Scientist: The target is cobaltochelatase from Microcystis.

Target sequence: MACRFSRLLALAIKIISPTKGLNTSAQIFELMQFYPQGITVQELSERLNRPVSMLNLCLKSLVASKKVVAKKNHNQWVYTVDKKA

Starting minibinder: SSDLKEFLKVARKVVLILKKAAGGDKDKFTELFILFLEQIEDSMPDIPPKQWDIMFKEGIKIVEAELAKINN

The predicted pose of the binder on its target:
């Protein structure tokens, strides 16, 4: 029963170091600059090739930090950059 | 599936490690967990995002339960 996930503890130890890493949230924010009308999580998933559940977690965090605004349009959530001048 | 069960067995341990590293900061805890998900997906490119989504949904439930235990 060799589990392909057996190295995840070592990975967790590696990511808790204060280092620069990949940042899906930064990629989302960058993409949104090109969609002033907004973008859905499905569109983000297609563009970034990332699981919807991961992107939803990123978006929730970005909304909570007031970097992104969530709007409901025709029964789906659309996300835009929070434009505070 | 056996991948889901094995993922969750390890993820429960990982979540506690990340929670301790975050020191009670909910935003830091969430950020560390996102980095963990990003890194594990990248380390196993043969698993498609849709299959990861099944496992990540369950892992996120574990994180949400631990977030609820943080003071507030």
């Amino acid at each position: 029963m060799a589990c392909r996930f057996s190295r995840l503890l070592a990975l967790a130890i590696k990511i808790i170091s204060p280092t620069k890493g990949l940042n899906t949230s930064a990629q989302i924010f960058e993409l949104m600059q090109f969609y002033p009308q907004g973008i859905t999580v499905q569109e983000l998933s297609e563009r970034l090739n990332r699981p919807v559940s991961m992107l939803n977690l990123c978006l929730k965090s970005l909304v909570a930090s007031k970097k992104v605004v969530a709007k409901k349009n025709h029964n789906q959530w659309v996300y835009t950059v929070d434009k505070k001048a | 599936s056996s991948d889901l069960k094995e993922f969750l067995k390890v993820a429960r341990k990982v979540v506690l490690i990340l929670k301790k590293a975050a020191g009670g900061d909910k935003d830091k805890f969430t950020e560390l967990f996102i980095l963990f998900l990003e890194q594990i997906e990248d380390s196993m490119p043969d698993i498609p995002p849709k299959q990861w989504d099944i496992m990540f949904k369950e892992g996120i439930k574990i994180v949400e339960a631990e977030l609820a235990k943080i003071n507030n």

Every structure and change in binding discussed here is predicted, not measured.

The first step mutates binder Asp3 to Glu, where the aspartate rests against target Phe5. What happens?

Colleague: The rank is about the same, so the start remains the incumbent. Glu3 forms a salt bridge with target Arg4 in place of the Phe5 contact, while binder Glu38 loses a hydrogen bond to the backbone of target Asn23. These changes may offset each other.

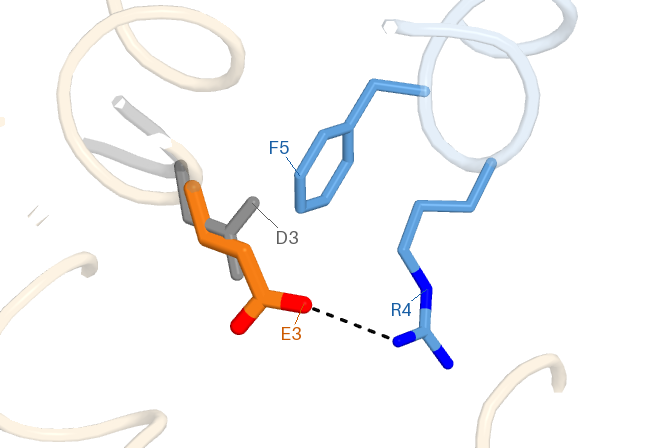
Binder Asp3 to Glu near target Arg4 and Phe5, with the old side chain gray, the new one orange and target residues blue. Dashes in these pictures mark polar contacts in a single prediction; a bond that most other predictions lack is treated as absent in the text.

Scientist: What about Leu37 to Pro, in the binder's second helix? The leucine only grazes target Met54.

Colleague: It ranks far lower, with no reliable placement on the target. Proline lacks the backbone hydrogen that a helix needs, so it probably distorts this one.

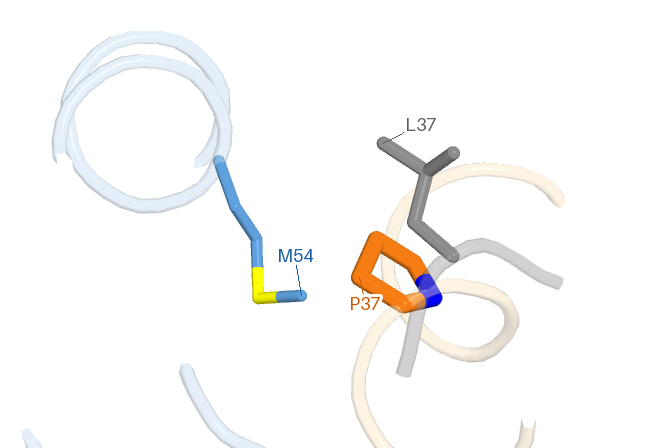
Binder Leu37 to Pro, overlaid on the earlier pose, near target Met54.

Scientist: Next is binder Glu38 to Asp. The glutamate touches target Leu22, hydrogen bonds to Asn23 and Thr24, and forms a salt bridge with Arg50.

Colleague: Predicted affinity is lower, and the bound arrangement is uncertain. Aspartate keeps the charge but is one carbon shorter, so it may not reach those partners.

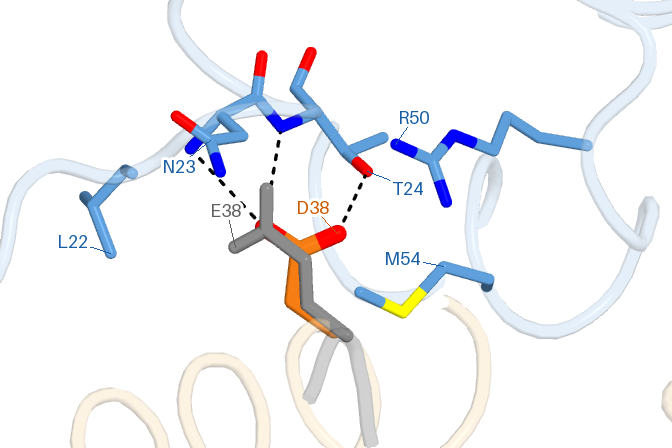
Binder Glu38 to Asp near target Asn23, Thr24 and Arg50.

Scientist: And binder Glu38 to Arg, among those same partners?

Colleague: That is a far poorer predicted binder, without a dependable pose. A long, positive side chain would likely repel target Arg50 and upset the hydrogen bonds to Thr24.

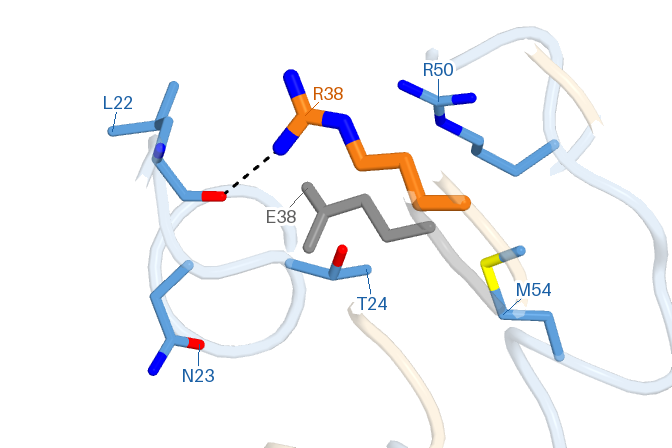
Binder Glu38 to Arg near target Asn23, Thr24 and Arg50.

Scientist: Suppose binder Glu38 to Asp comes with Pro49 to Met. That proline, in the third helix, lies against target Asn49 and Pro51.

Colleague: The pair ranks lower, and its contacts cannot be assigned with confidence. Methionine apparently fails to make up for the shortened acid.

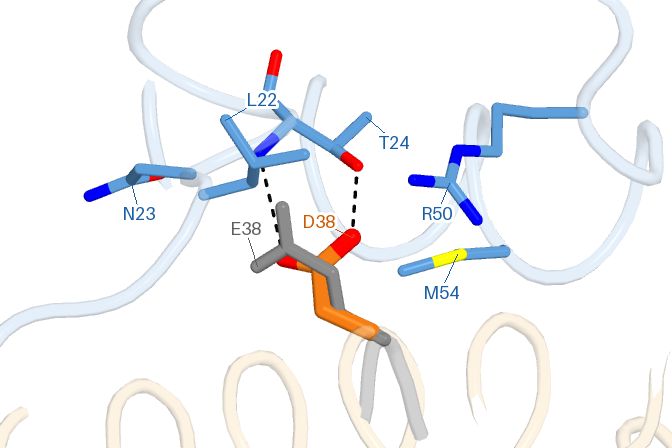
Binder Glu38 to Asp beside target Leu22, Thr24 and Arg50.

Scientist: How does binder Trp52 to Tyr fare? The tryptophan, also in the third helix, touches target Phe5 and Pro51.

Colleague: It is predicted to impair binding, so the start is still the incumbent. No clear pose emerges, but the smaller ring may be unable to span those target residues.

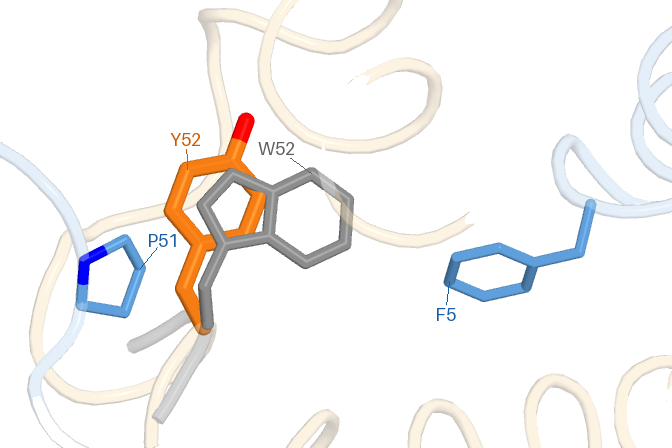
Binder Trp52 to Tyr with target Phe5 and Pro51.

Scientist: Now binder Glu41 to Gln, in the second helix. The glutamate has a salt bridge with target Arg50 and touches Pro51.

Colleague: It ranks far higher and becomes the incumbent. Gln41 lies against target Arg50, hydrogen bonding to it and to the backbone of Asn49. An amide can donate as well as accept hydrogen bonds, which may suit this spot better than a charge. Binder Leu37 and Glu38 also settle against target Met54, and binder Ile40 against target Phe5.

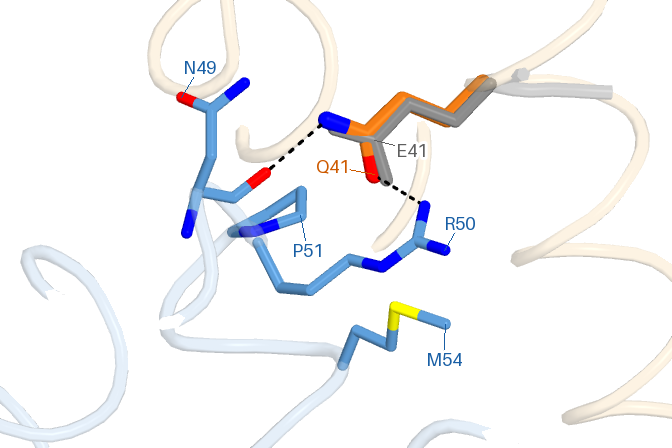
Binder Glu41 to Gln near target Asn49, Arg50 and Pro51.

Scientist: From there, take binder Leu37 to Tyr and Glu38 to Asn. Both old residues contact target Met54, and the glutamate still hydrogen bonds to target Thr24.

Colleague: Predicted affinity is far lower, and the placement is unreliable. Tyrosine may crowd target Met54 while asparagine falls short of Thr24, but their effects cannot be separated.

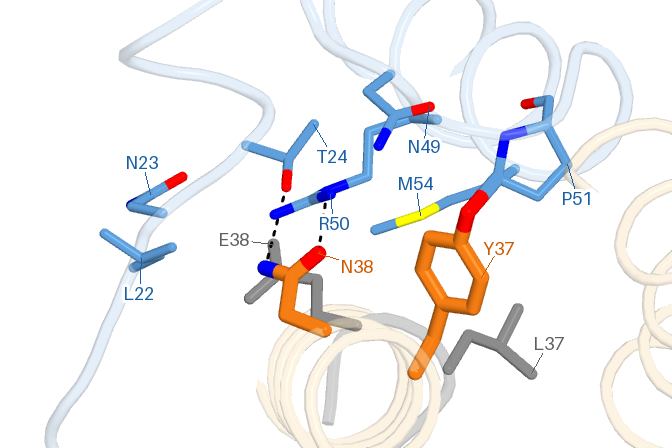
Binder Leu37 to Tyr and Glu38 to Asn near target Thr24, Arg50 and Met54.

Scientist: What of binder Gln41 to Asp with Trp52 to Tyr? The glutamine bonds to target Asn49 and Arg50, and the tryptophan meets target Phe5 and Pro51.

Colleague: This ranks far lower, with no trustworthy pose. The tyrosine was already unfavorable alone, and aspartate probably adds to the cost by giving up the amide's reach and hydrogen bond donor.

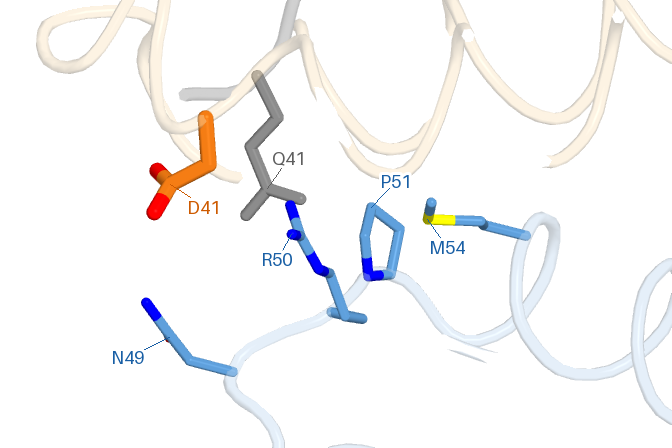
Binder Gln41 to Asp, overlaid on the earlier pose, near target Asn49 and Arg50.

Scientist: In the binder's first helix, consider Asp3 to Leu and Ala21 to Gly. The aspartate now pairs with target Arg4 and touches Phe5, while the alanine touches target Ile16.

Colleague: Predicted affinity hardly changes, and the incumbent stays. Leu3 keeps only the contact with target Phe5, and Gly21 has no steady partner. Binder Leu18 gains target Ala12, which may compensate.

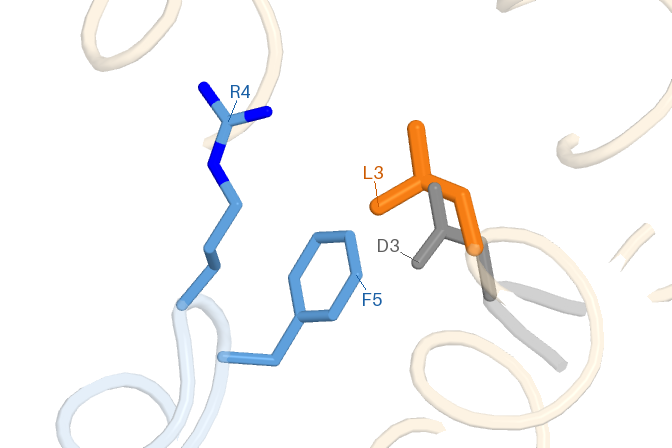
Binder Asp3 to Leu beside target Arg4 and Phe5.

Scientist: Then binder Leu18 to Arg with Asp53 to Leu? The leucine brushes target Ala12 and Ile16. The aspartate touches target Pro51 and hydrogen bonds to the Val52 and Ser53 backbone and the Ser53 side chain.

Colleague: Together they are predicted to impair binding greatly, leaving the pose unresolved. A leucine side chain cannot make those hydrogen bonds, and arginine brings charge to a nonpolar patch, so either could be responsible.

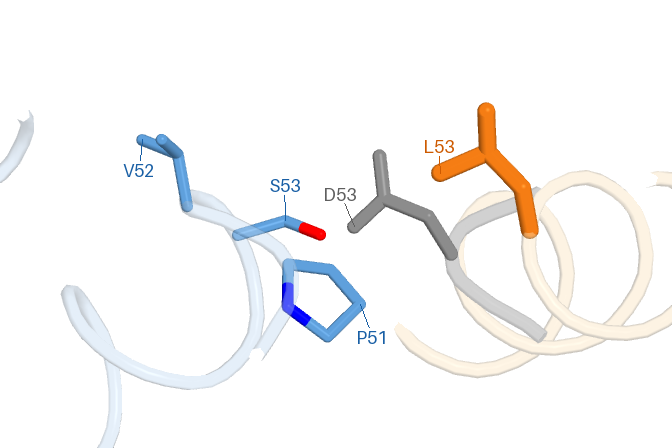
Binder Asp53 to Leu near target Pro51, Val52 and Ser53.

Scientist: What does binder Pro49 to Leu do? In the incumbent, the proline touches target Asn49.

Colleague: It ranks about level and is not kept. Leu49 lies against target Arg50 and Pro51, but binder Trp52 loses target Phe5, perhaps an even trade.

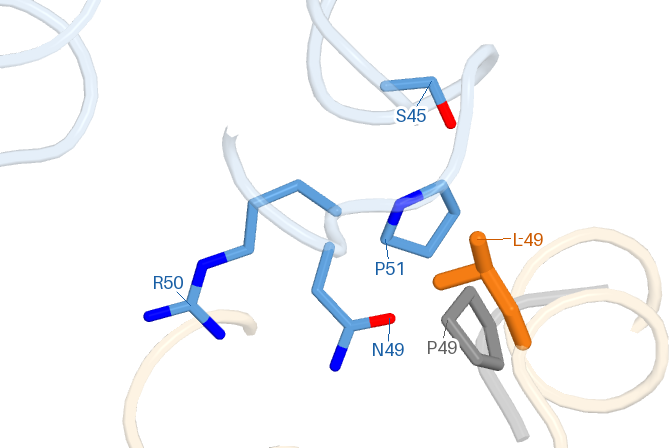
Binder Pro49 to Leu near target Asn49, Arg50 and Pro51.

Scientist: And binder Pro49 to Leu together with Ala21 to Lys, replacing the alanine beside target Ile16?

Colleague: The modelled interface improves, making this the incumbent. Leu49 contacts the same residues as in the previous step, while Lys21 lies along target Ile13 and hydrogen bonds to its backbone. Binder Ile17 also gains target Ile13, though several second-helix contacts with target Ile15 go. Since the leucine alone was neutral, the lysine seems to make the difference, at least in its company.

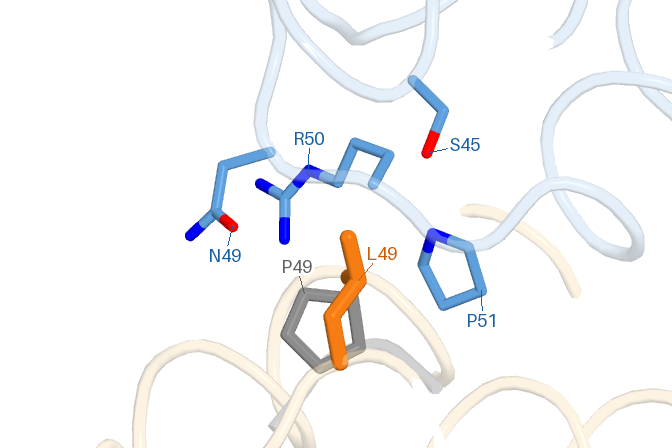
Binder Pro49 to Leu with target Ser45, Asn49, Arg50 and Pro51.

Scientist: Next come binder Lys21 to Tyr and Asp53 to Gln. The lysine bonds to target Ile13, and the aspartate to target Val52 and Ser53.

Colleague: The modelled interface deteriorates sharply. Tyr21 touches target Ile16 with no backbone bond. Gln53 still touches target Pro51 and bonds to the Val52 backbone, but loses Ser53. Missing hydrogen bonds at either site could explain the drop.

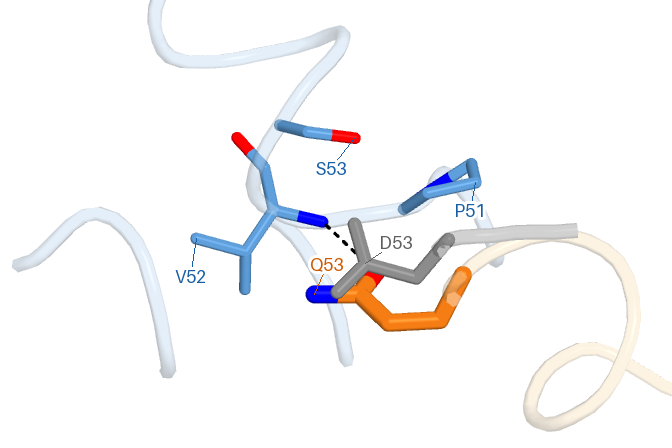
Binder Asp53 to Gln near target Pro51, Val52 and Ser53.

Scientist: How about binder Ile40 to Ala with Val63 to Phe? The isoleucine contacts target Phe5 and Leu8, and the valine, in the third helix, has no consistent target partner.

Colleague: This is a better predicted binder, and both mutations carry forward. Ala40 retains target Leu8, while binder Phe63 and Phe33 both gain target Leu57. The binder's first helix also adds contacts with target Leu8 and Leu9, though binder Trp52 loses target Phe5. The new ring may add nonpolar cover while alanine makes room, but neither is tested alone.

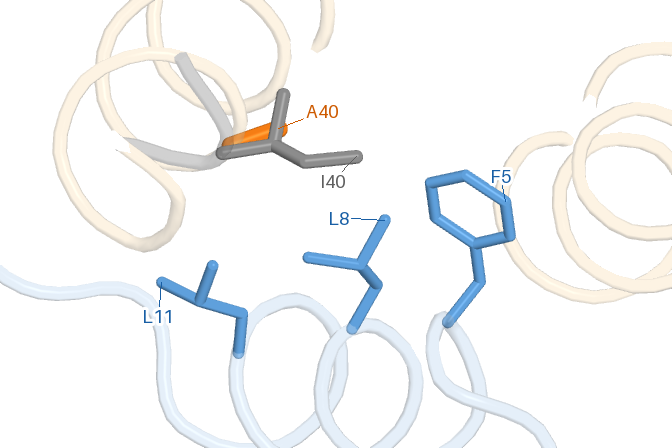
Binder Ile40 to Ala near target Phe5, Leu8 and Leu11.

Scientist: What happens with binder Asp3 to Trp? The aspartate still pairs with target Arg4 and touches Phe5.

Colleague: The rank barely moves, so the incumbent holds. Trp3 rests on both target residues, perhaps replacing the salt bridge with packing of similar worth.

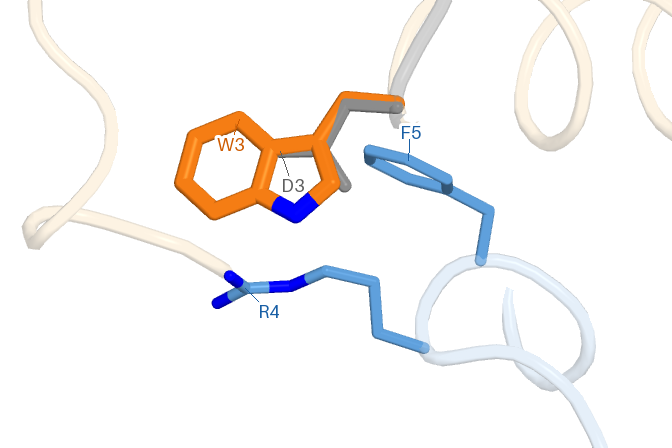
Binder Asp3 to Trp beside target Arg4 and Phe5.

Scientist: In the binder's second helix, take Leu32 to Ala and Phe36 to Leu. The leucine skims target Ile15, and the phenylalanine meets target Leu8.

Colleague: Predicted binding is much the same, and neither is kept. Ala32 still skims target Ile15, and Leu36 reaches target Leu8, Leu11 and Ile15. Losses elsewhere, including binder Leu35 against target Pro18, may cancel that gain.

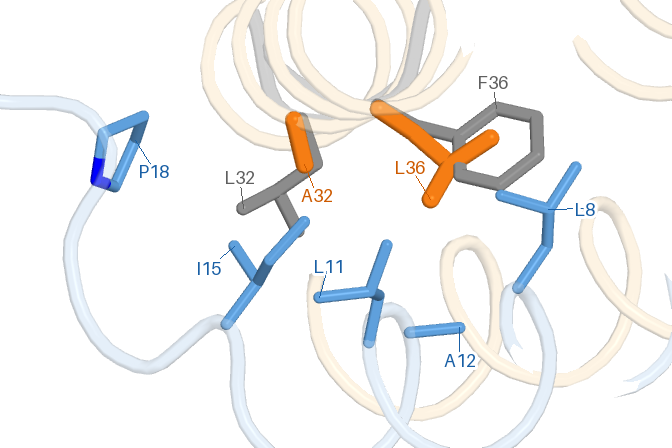
Binder Leu32 to Ala and Phe36 to Leu near target Leu8, Leu11 and Ile15.

Scientist: And binder Asp3 to Gln with Ile47 to Gln? Like the aspartate, this loop isoleucine contacts target Arg4 and Phe5.

Colleague: The variant ranks alongside the incumbent without replacing it. Gln3 hydrogen bonds to target Arg4 and keeps Phe5, which Gln47 only brushes. This part of the interface seems tolerant.

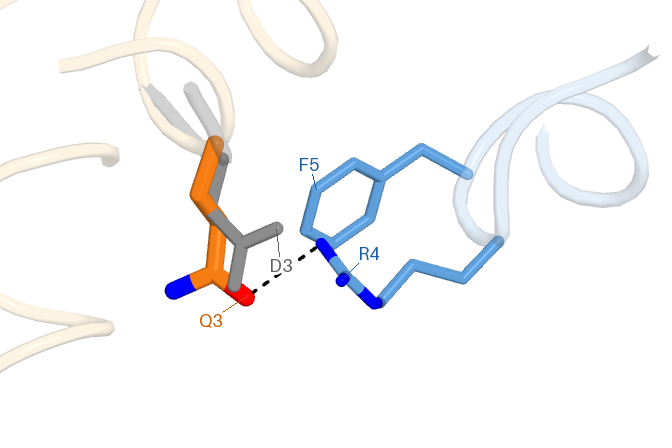
Binder Asp3 to Gln beside target Arg4 and Phe5.

Scientist: What about binder Val10 to Phe with Ile60 to Asn? The valine touches target Phe5 and Leu9, and the isoleucine target Ser53 and Leu57.

Colleague: Predicted affinity is about unchanged, so the incumbent stands. Phe10 adds target Cys3, Ser6 and Leu8, while Asn60 keeps target Leu57 and hydrogen bonds to the Ser53 backbone. Losses may balance this, since binder Asp3 gives up its salt bridge and binder Ala40 leaves target Leu8.

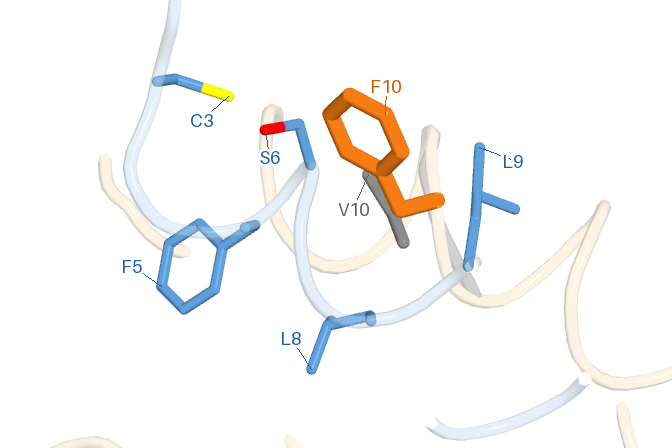
Binder Val10 to Phe among target Cys3, Phe5, Ser6, Leu8 and Leu9.

Scientist: Which design ranks highest overall?

Colleague: The one carrying Ala21 to Lys, Ile40 to Ala, Glu41 to Gln, Pro49 to Leu and Val63 to Phe. It ranks far higher than the start, and its interface is predicted with confidence.

Its sequence: SSDLKEFLKVARKVVLILKKKAGGDKDKFTELFILFLEQAQDSMPDIPLKQWDIMFKEGIKIFEAELAKINN

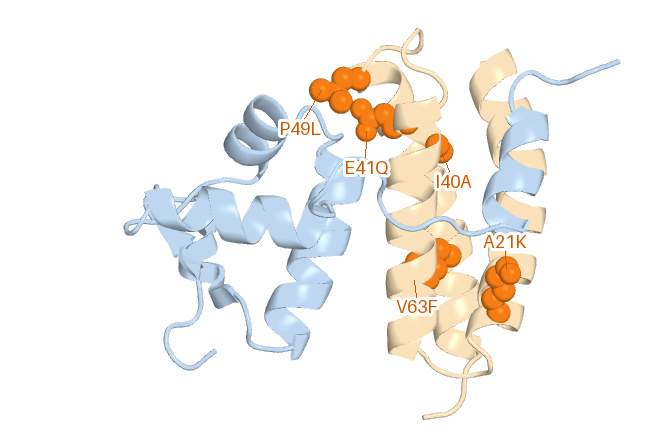
The whole final complex, with the target pale blue, the binder pale orange and side chains that differ from the start as orange spheres.

Scientist: So what does this target want from a binder?

Colleague: The predictions favor closely fitted polar groups at three binder positions: glutamate at 38 for target Thr24, glutamine at 41 for target Asn49 and Arg50, and probably aspartate at 53 for target Ser53, though that position changes only in paired mutations. Lysine at 21, reaching the backbone of target Ile13, is favored alongside leucine at 49.

Around these, they favor nonpolar packing. Binder Phe7, Val10, Val14 and Ile17 cover the target helix from Phe5 to Ile13, and binder Phe33, Ile34, Leu37 and Phe56 cover target Met54 and Leu57. Phenylalanine at 63 joins that patch, favored together with a small residue at 40.

Binder position 3 accepts varied side chains, and extra contacts at 10 or 36 bring no net gain in the pairs tried. The predictions argue against proline at 37, a shorter or positive residue at 38, tyrosine for tryptophan at 52 and, less certainly, giving up the aspartate's hydrogen bonds at 53.